The target is histone H4, within this chain: MARTKQTARKSTGGKAPRKQLATKAAQVHGAADPQAALPTVALREIRRYQKSTELLIRKLPFQRLVREIAQDFKTDLRFQSSAVMALQEASEAYLVGLFEDTNLCAIHAKRVTIMPKDIQLARRIRGERAMSGRGKGGKGLGKGGAKRHRKVLRDNIQGITKPAIRRLARRGGVKRISGLIYEETRGVLKVFLENVIRDAVTYTEHAKRKTVTAMDVVYALKRQGRTLYGFGG

The starting nanobody, numbered sequentially along its chain: EVQLVESGGGLVQPGGSLTLSCAASGFLLLFYDAAWYRQAPGKKRELVAYIYPDGRTSYMKSVKGRFTISRDNAKNSVYLQMNSLRAEDTAVYYCAAIRPIIRRLYWGQGTLVTVSS

Predicted starting complex, target first:
Amino acid sequence: MARTKQTARKSTGGKAPRKQLATKAAQVHGAADPQAALPTVALREIRRYQKSTELLIRKLPFQRLVREIAQDFKTDLRFQSSAVMALQEASEAYLVGLFEDTNLCAIHAKRVTIMPKDIQLARRIRGERAMSGRGKGGKGLGKGGAKRHRKVLRDNIQGITKPAIRRLARRGGVKRISGLIYEETRGVLKVFLENVIRDAVTYTEHAKRKTVTAMDVVYALKRQGRTLYGFGG
Amino acid sequence: EVQLVESGGGLVQPGGSLTLSCAASGFLLLFYDAAWYRQAPGKKRELVAYIYPDGRTSYMKSVKGRFTISRDNAKNSVYLQMNSLRAEDTAVYYCAAIRPIIRRLYWGQGTLVTVSS
């Protein structure tokens, strides 16, 4: 432990969340040092992944959710298929990582079952703003009065099914979840997507385009990370 | 549908060179670590070269200096340049895409490289 070169010390400024991410990445990348024995460490991680072929979130339900959320920011907006895929990759990574931290919160409280309060605590520790109240469908009735098709497409957050949430939690190491986790997870996902899509649409509009690209999403995700880590500039 | 498709394998003489290619479809490789593995008959699959989304690389000891892994995110592809090939490099080579945070792993079907006189 003490001989680890105190990797955390080398990265002291603003570093607990970023350092922990870098430490986890460094454990995967620990053999990424040009001279390191990468094959041994990376192979151990790969063996754990070989047994995981399950889908996390199904693509079509996720796509419908993205389009519903985007409609509230700008009508007649289109998405590249790669942009929707980038949002899904980011969402799955966010939720799995959140469930990992949530599980640690429950374990610290000497529980085996995660609860909404564990998610809320994990988000607070990560420095995320408490936005869950906005996920209660306050925008579900936006501009939809003119179009019956949008009304039919409402409530796509329910397409993020209980089995999908269980798969995400299991991937994050969670053994048991409270029945209240499903709605809490949907709310957190919706807030995450709203924030990323809002920024991506802004980049799209600044470029005077009507189609959101994968790069718009990548730029939005980068900005989200800077906000989370508090870079003062 | 998610796919990794390798190409470029074949028969080559000792000391020769090959370039392996791996094209990804159905997902964005730019979020993924990528790697080449190989498996000789009767042996375990082993990691040959690894490349991160930011372009940093690492190699197994016996190929360092002879093999170069690279990626082209715009083409959604990863490559392995193999130089100074030896008989011991004969194997089926597999492309892999890895996303550690969600423990996701995709494999290609493999491409055969034979180094023989």

Every structure here, and every verdict on whether binding rises, falls or holds, is computed rather than measured.

Does the first trial, Gly26Met in the binder's CDR1, make a weaker binder? Yes, it is predicted to. A flexible glycine gives way to a long hydrophobic side chain, but neither version docks reliably, so no contacts explain the loss.

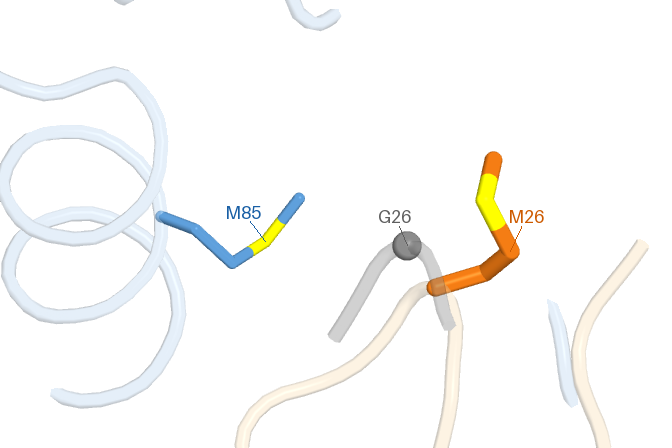
Gly26Met near target Met85, with the old side chain gray, the new one orange and the target's residues blue. Only one of the repeated predictions is pictured each time, with dashes for its possible hydrogen bonds; the description keeps to bonds found in a majority of the models.

If Phe31Val is made instead, also in CDR1, would you call the result stronger or weaker? Weaker, by prediction. Valine offers less hydrophobic surface than the ring, though with no dependable pose on either side, the cause stays open.

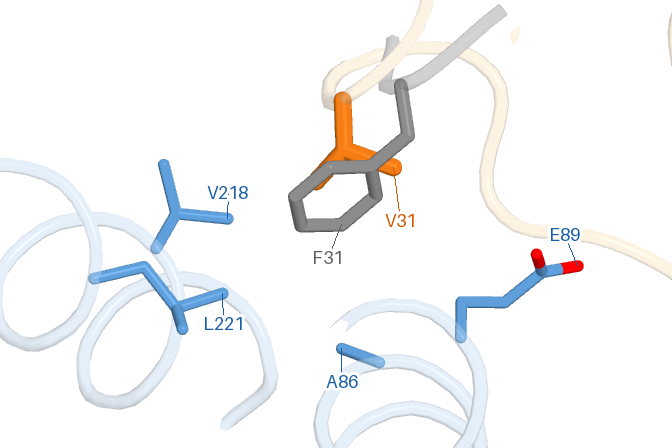
Phe31Val with target Ala86, Glu89, Val218 and Leu221.

How does Ile102Leu, in CDR3, look for binding? Promising: modelled binding improves. The binder now takes a definite pose, with Leu102 lying against target Glu92 and Val96 and making a backbone hydrogen bond to target Arg171. The two side chains are the same size, so the gain probably comes from shape, leucine branching farther from the backbone. This becomes the working design.

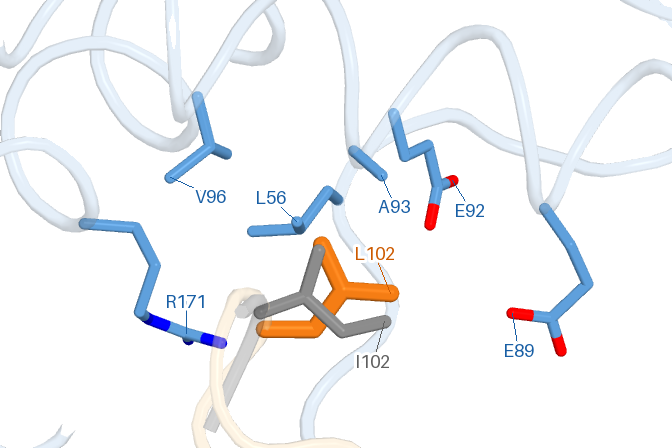
Ile102Leu with target Glu92, Ala93, Val96 and Arg171.

Is Arg103Glu, next along the loop, harmful or helpful? Very harmful, the prediction suggests. Arg103 rests against target Tyr49 and Arg171 and makes a backbone hydrogen bond to target Ser52. With glutamate, the binder can no longer be placed reliably, perhaps because a shorter, negative side chain loses that packing and sits poorly in a loop facing acidic residues.

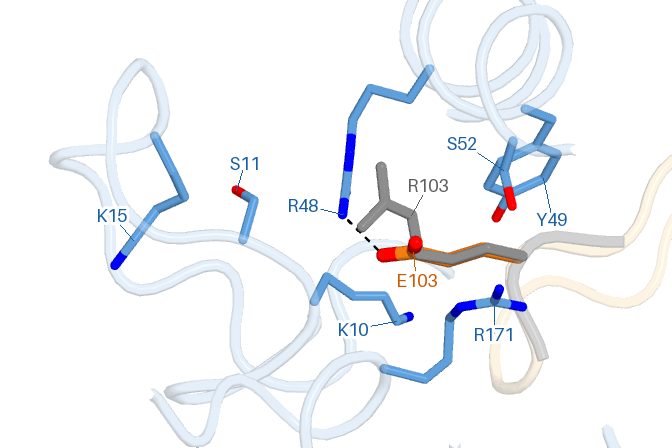
Arg103Glu with target Arg48, Tyr49, Ser52 and Arg171.

What does Phe31Tyr do to affinity? It lowers the predicted affinity. In the working design, Phe31 nestles among target Ala86, Glu89 and Leu221, and adding one hydroxyl leaves the pose uncertain. The site may have no room for a polar tip on the ring.

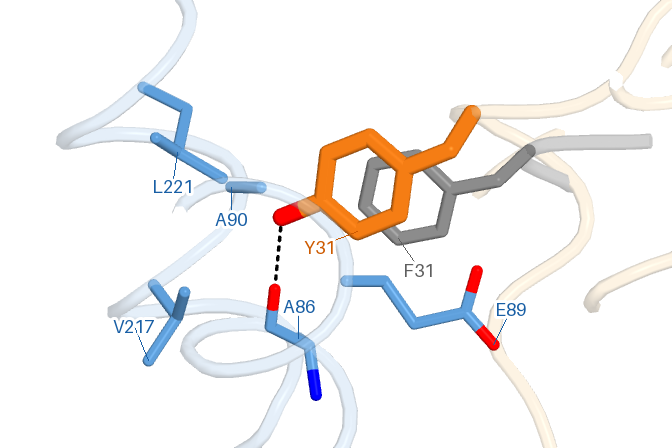
Phe31Tyr with target Ala86, Glu89, Ala90, Val217 and Leu221.

Might Pro53Glu, in CDR2, weaken the binder? No, it is predicted to strengthen it. Neither residue keeps a steady hold on the target, so direct contacts do not explain the gain. The pose shifts, possibly because removing proline frees the loop's backbone. Glu53 joins Leu102 in the working design.

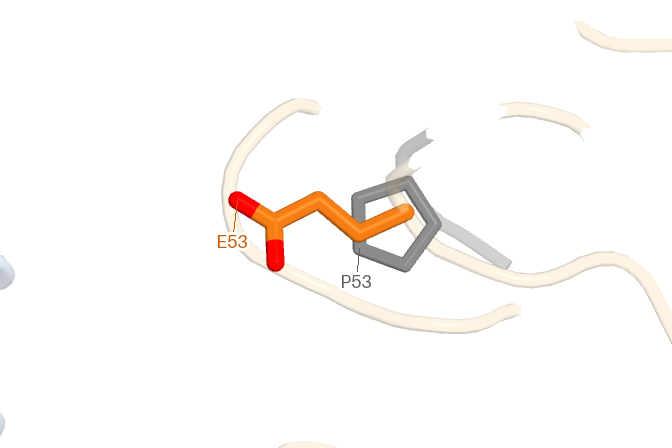
Pro53Glu, with the old binder laid onto the new pose and no target residue near enough to draw.

With Phe31Leu, would you expect a stronger or a weaker binder? Far weaker, as modelled. Leucine only grazes the ring's three target partners, Ala86, Glu89 and Leu221. As the binder moves, its Leu28 trades target Met85 for Ala214, and its Arg99 loses a salt bridge to target Glu89. Being hydrophobic seems not to be enough here.

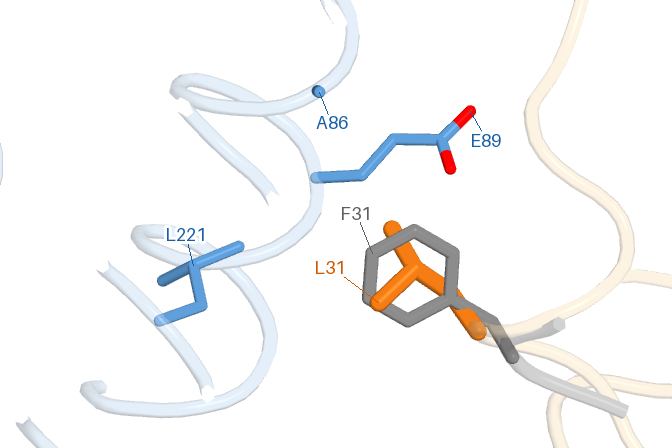
Phe31Leu with target Ala86, Glu89 and Leu221.

How does Arg99Lys, in CDR3, look? Poor: computed binding deteriorates. Arginine holds target Glu89 through both a salt bridge and a hydrogen bond to its backbone. Lysine, in a shifted pose, merely brushes target Ala93. Since the charge is unchanged, arginine's reach and its several hydrogen bond donors probably matter.

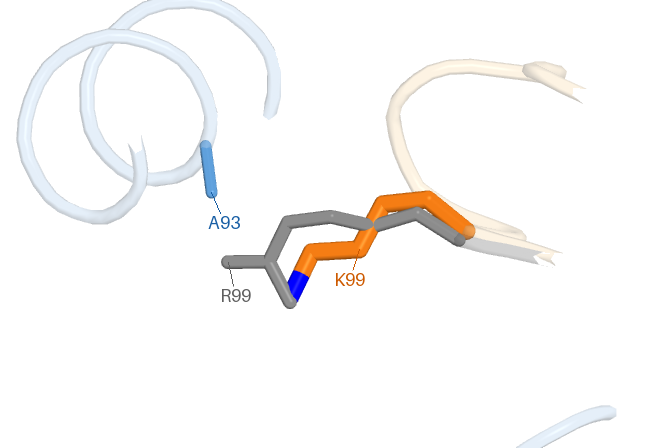
Arg99Lys near target Ala93, with the old binder laid onto the new pose.

Does Arg99Asn help or harm? It harms predicted binding. The short, neutral amide makes only glancing contact with target Tyr49 and Glu89, the pose changes, and binder Leu28 leaves target Met85. Like lysine, asparagine appears unable to reproduce arginine's double grip.

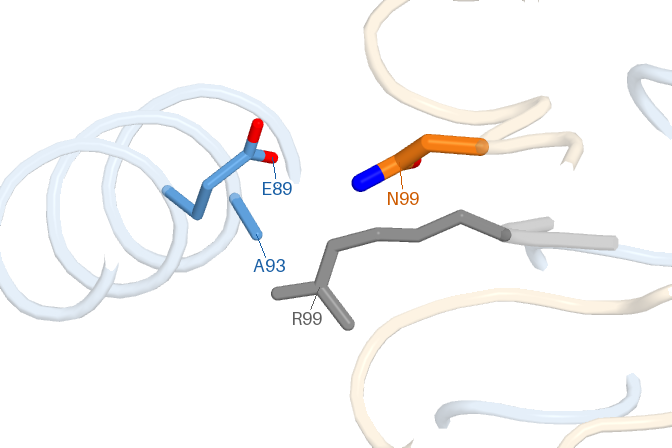
Arg99Asn with target Glu89 and Ala93.

What happens to affinity with Arg104Tyr, also in CDR3? It is predicted to fall sharply. Arg104 forms salt bridges with target Glu89 and Glu92, whereas tyrosine offers a hydrogen bond to Glu92 and leans on target Ser52. The altered pose also brings binder Arg103 close to target Arg48. Lost attraction and new repulsion likely both contribute.

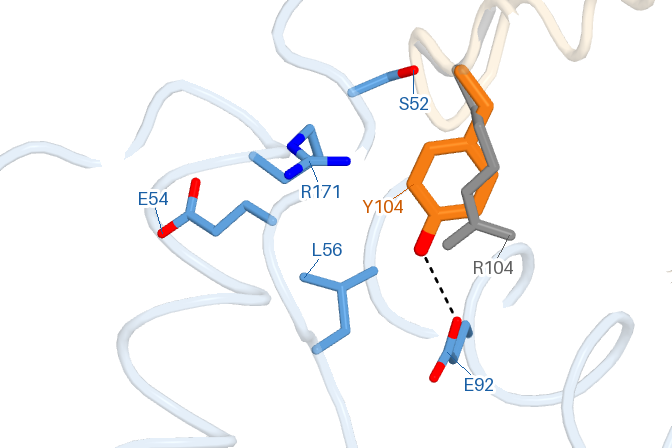
Arg104Tyr with target Ser52, Glu92 and Arg171, the old binder laid onto the new pose.

Could Ile98Leu, near the start of CDR3, make binding weaker? In fact, the prediction is stronger binding. Isoleucine has no lasting target contact, but leucine reaches target Tyr49. The pose adjusts and the framework gains contacts too: binder Tyr37 hydrogen bonds to the backbone of target Ala42, and binder Leu47 meets target Ala42 and Leu43. This broader footprint plausibly explains the gain, and the working design takes on Leu98.

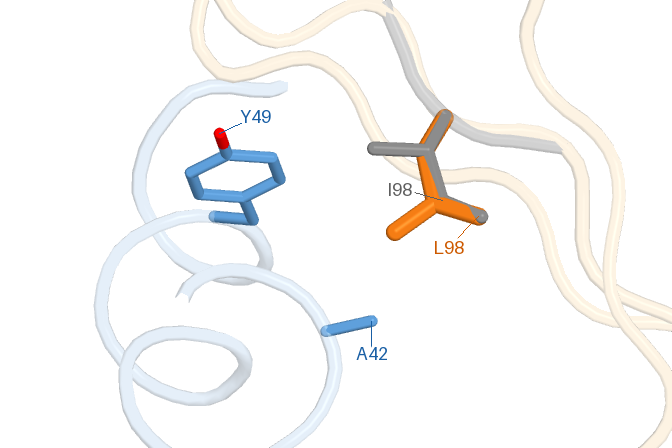
Ile98Leu with target Ala42 and Tyr49, the old binder laid onto the new pose.

If CDR1 receives Tyr32His, is the result stronger or weaker? Neither; predicted binding is comparable. Tyrosine presses against target Glu89 and hydrogen bonds to it, while histidine hardly reaches it. A new contact between binder Tyr106 and target Thr53 may compensate. The working design keeps Tyr32.

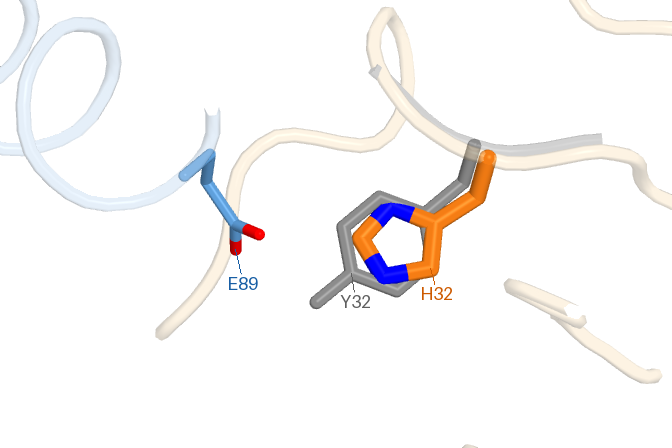
Tyr32His beside target Glu89.

How does Phe31Leu look now that Leu98 is in place? Very poor: modelled binding deteriorates greatly. Leucine keeps target Ala86 but gives up Glu89 and Leu221, and in the shifted pose binder Leu28 comes off target Ser82. Valine, tyrosine and leucine all fall short, which suggests a site fitted to phenylalanine's broad, nonpolar ring.

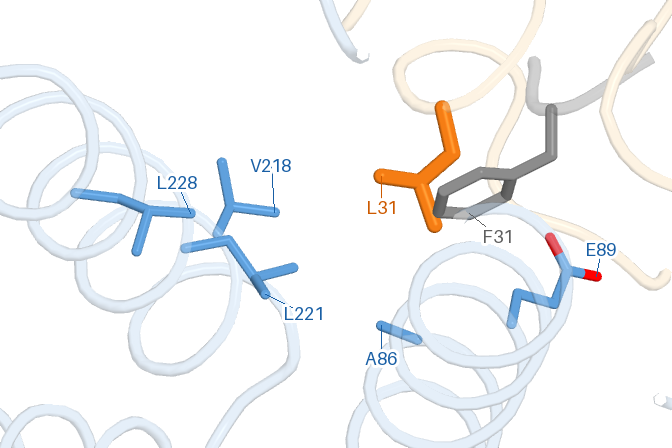
Phe31Leu with target Ala86, Glu89, Val218, Leu221 and Leu228.

Is the neighbouring Leu30Ile harmful or helpful? Neither, as far as the prediction can tell. Leucine skims target Val218 and isoleucine settles more fully against it, but that contact seems to add little. The substitution is not carried forward.

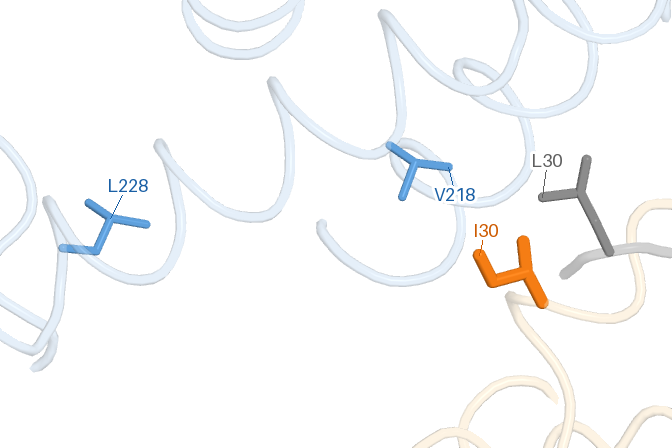
Leu30Ile with target Val218 and Leu228.

Can you tell what Leu102Tyr does to affinity? It lowers the expected affinity greatly. Leucine fits against target Glu92 and Val96, with a backbone hydrogen bond to target Arg171, but tyrosine yields no trustworthy pose. Its ring may be too bulky for a spot that already distinguishes leucine from isoleucine.

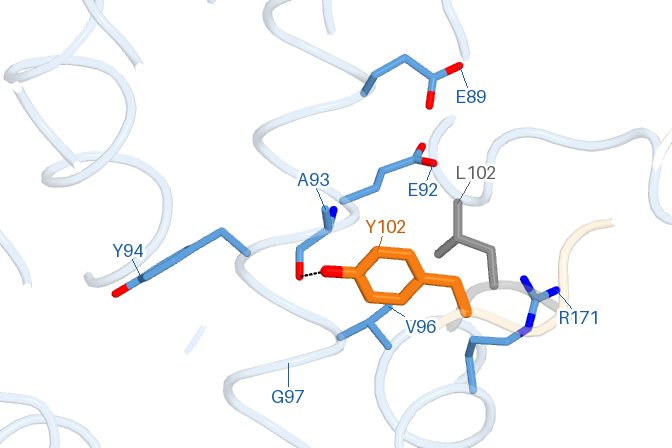
Leu102Tyr with target Glu92, Ala93, Val96 and Arg171.

Would Asp33Trp, in CDR1, give a weaker binder? Yes, weaker by prediction. Neither side chain engages the target steadily, yet the pose moves. Binder Tyr37, Leu47 and Tyr50 all lose their contacts with target Ala42, while Tyr50 picks up target Leu38. The harm therefore looks indirect, and Asp33 stays.

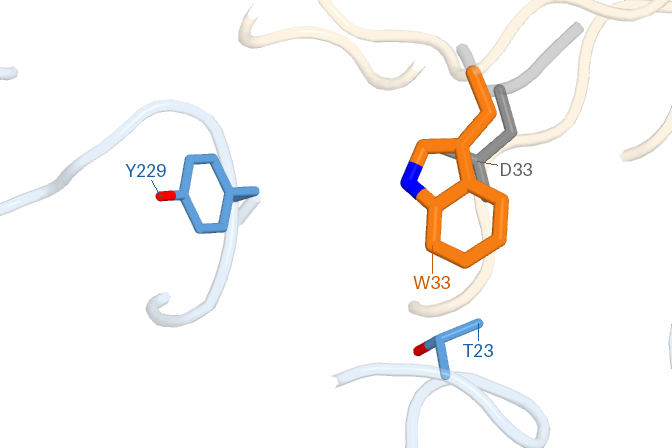
Asp33Trp with target Thr23 and Tyr229.

The best design of the series carries Pro53Glu + Ile98Leu + Ile102Leu. It has a confidently modelled interface and is predicted to bind far better than the start.

Its sequence: EVQLVESGGGLVQPGGSLTLSCAASGFLLLFYDAAWYRQAPGKKRELVAYIYEDGRTSYMKSVKGRFTISRDNAKNSVYLQMNSLRAEDTAVYYCAALRPILRRLYWGQGTLVTVSS

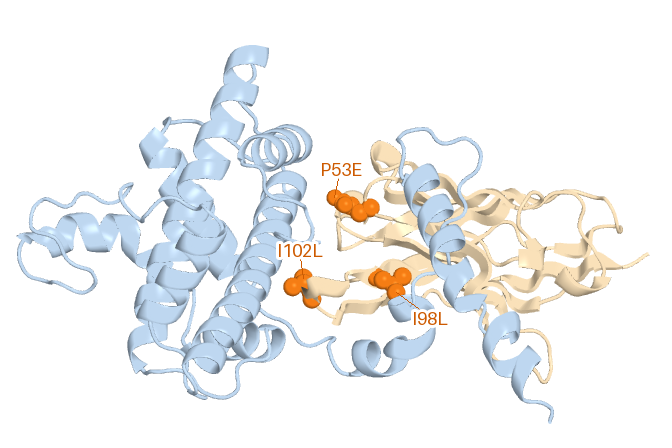
The whole final complex, with the target pale blue, the binder pale orange and the side chains that differ from the start as orange spheres.

What, then, does this target want from a binder? The predictions favor arginines at binder positions 99 and 104, the first gripping target Glu89 and the second bridging Glu89 and Glu92. They favor another at 103, lying against target Tyr49 and Arg171. Around these charges, hydrophobic shape counts: phenylalanine at 31 for target Ala86, Glu89 and Leu221, leucine at 102 for target Glu92 and Val96, and leucine at 98 for target Tyr49. Glutamate is preferred to proline at 53, without any steady contact.

Binder Tyr37, Leu47, Tyr50, Leu105 and Trp107 cover the target's largely hydrophobic stretch from Leu38 to Tyr49, and binder Leu28 meets target Ser82, Met85 and Ala86, though none of these positions is varied here. Isoleucine at binder position 30 and histidine at 32 are tolerated.

In the binder, the predictions argue against shrinking or hydroxylating Phe31, replacing Arg99 even with lysine, reversing the charge at 103 or removing it at 104. They also disfavor methionine at 26, tryptophan at 33 and tyrosine at 102.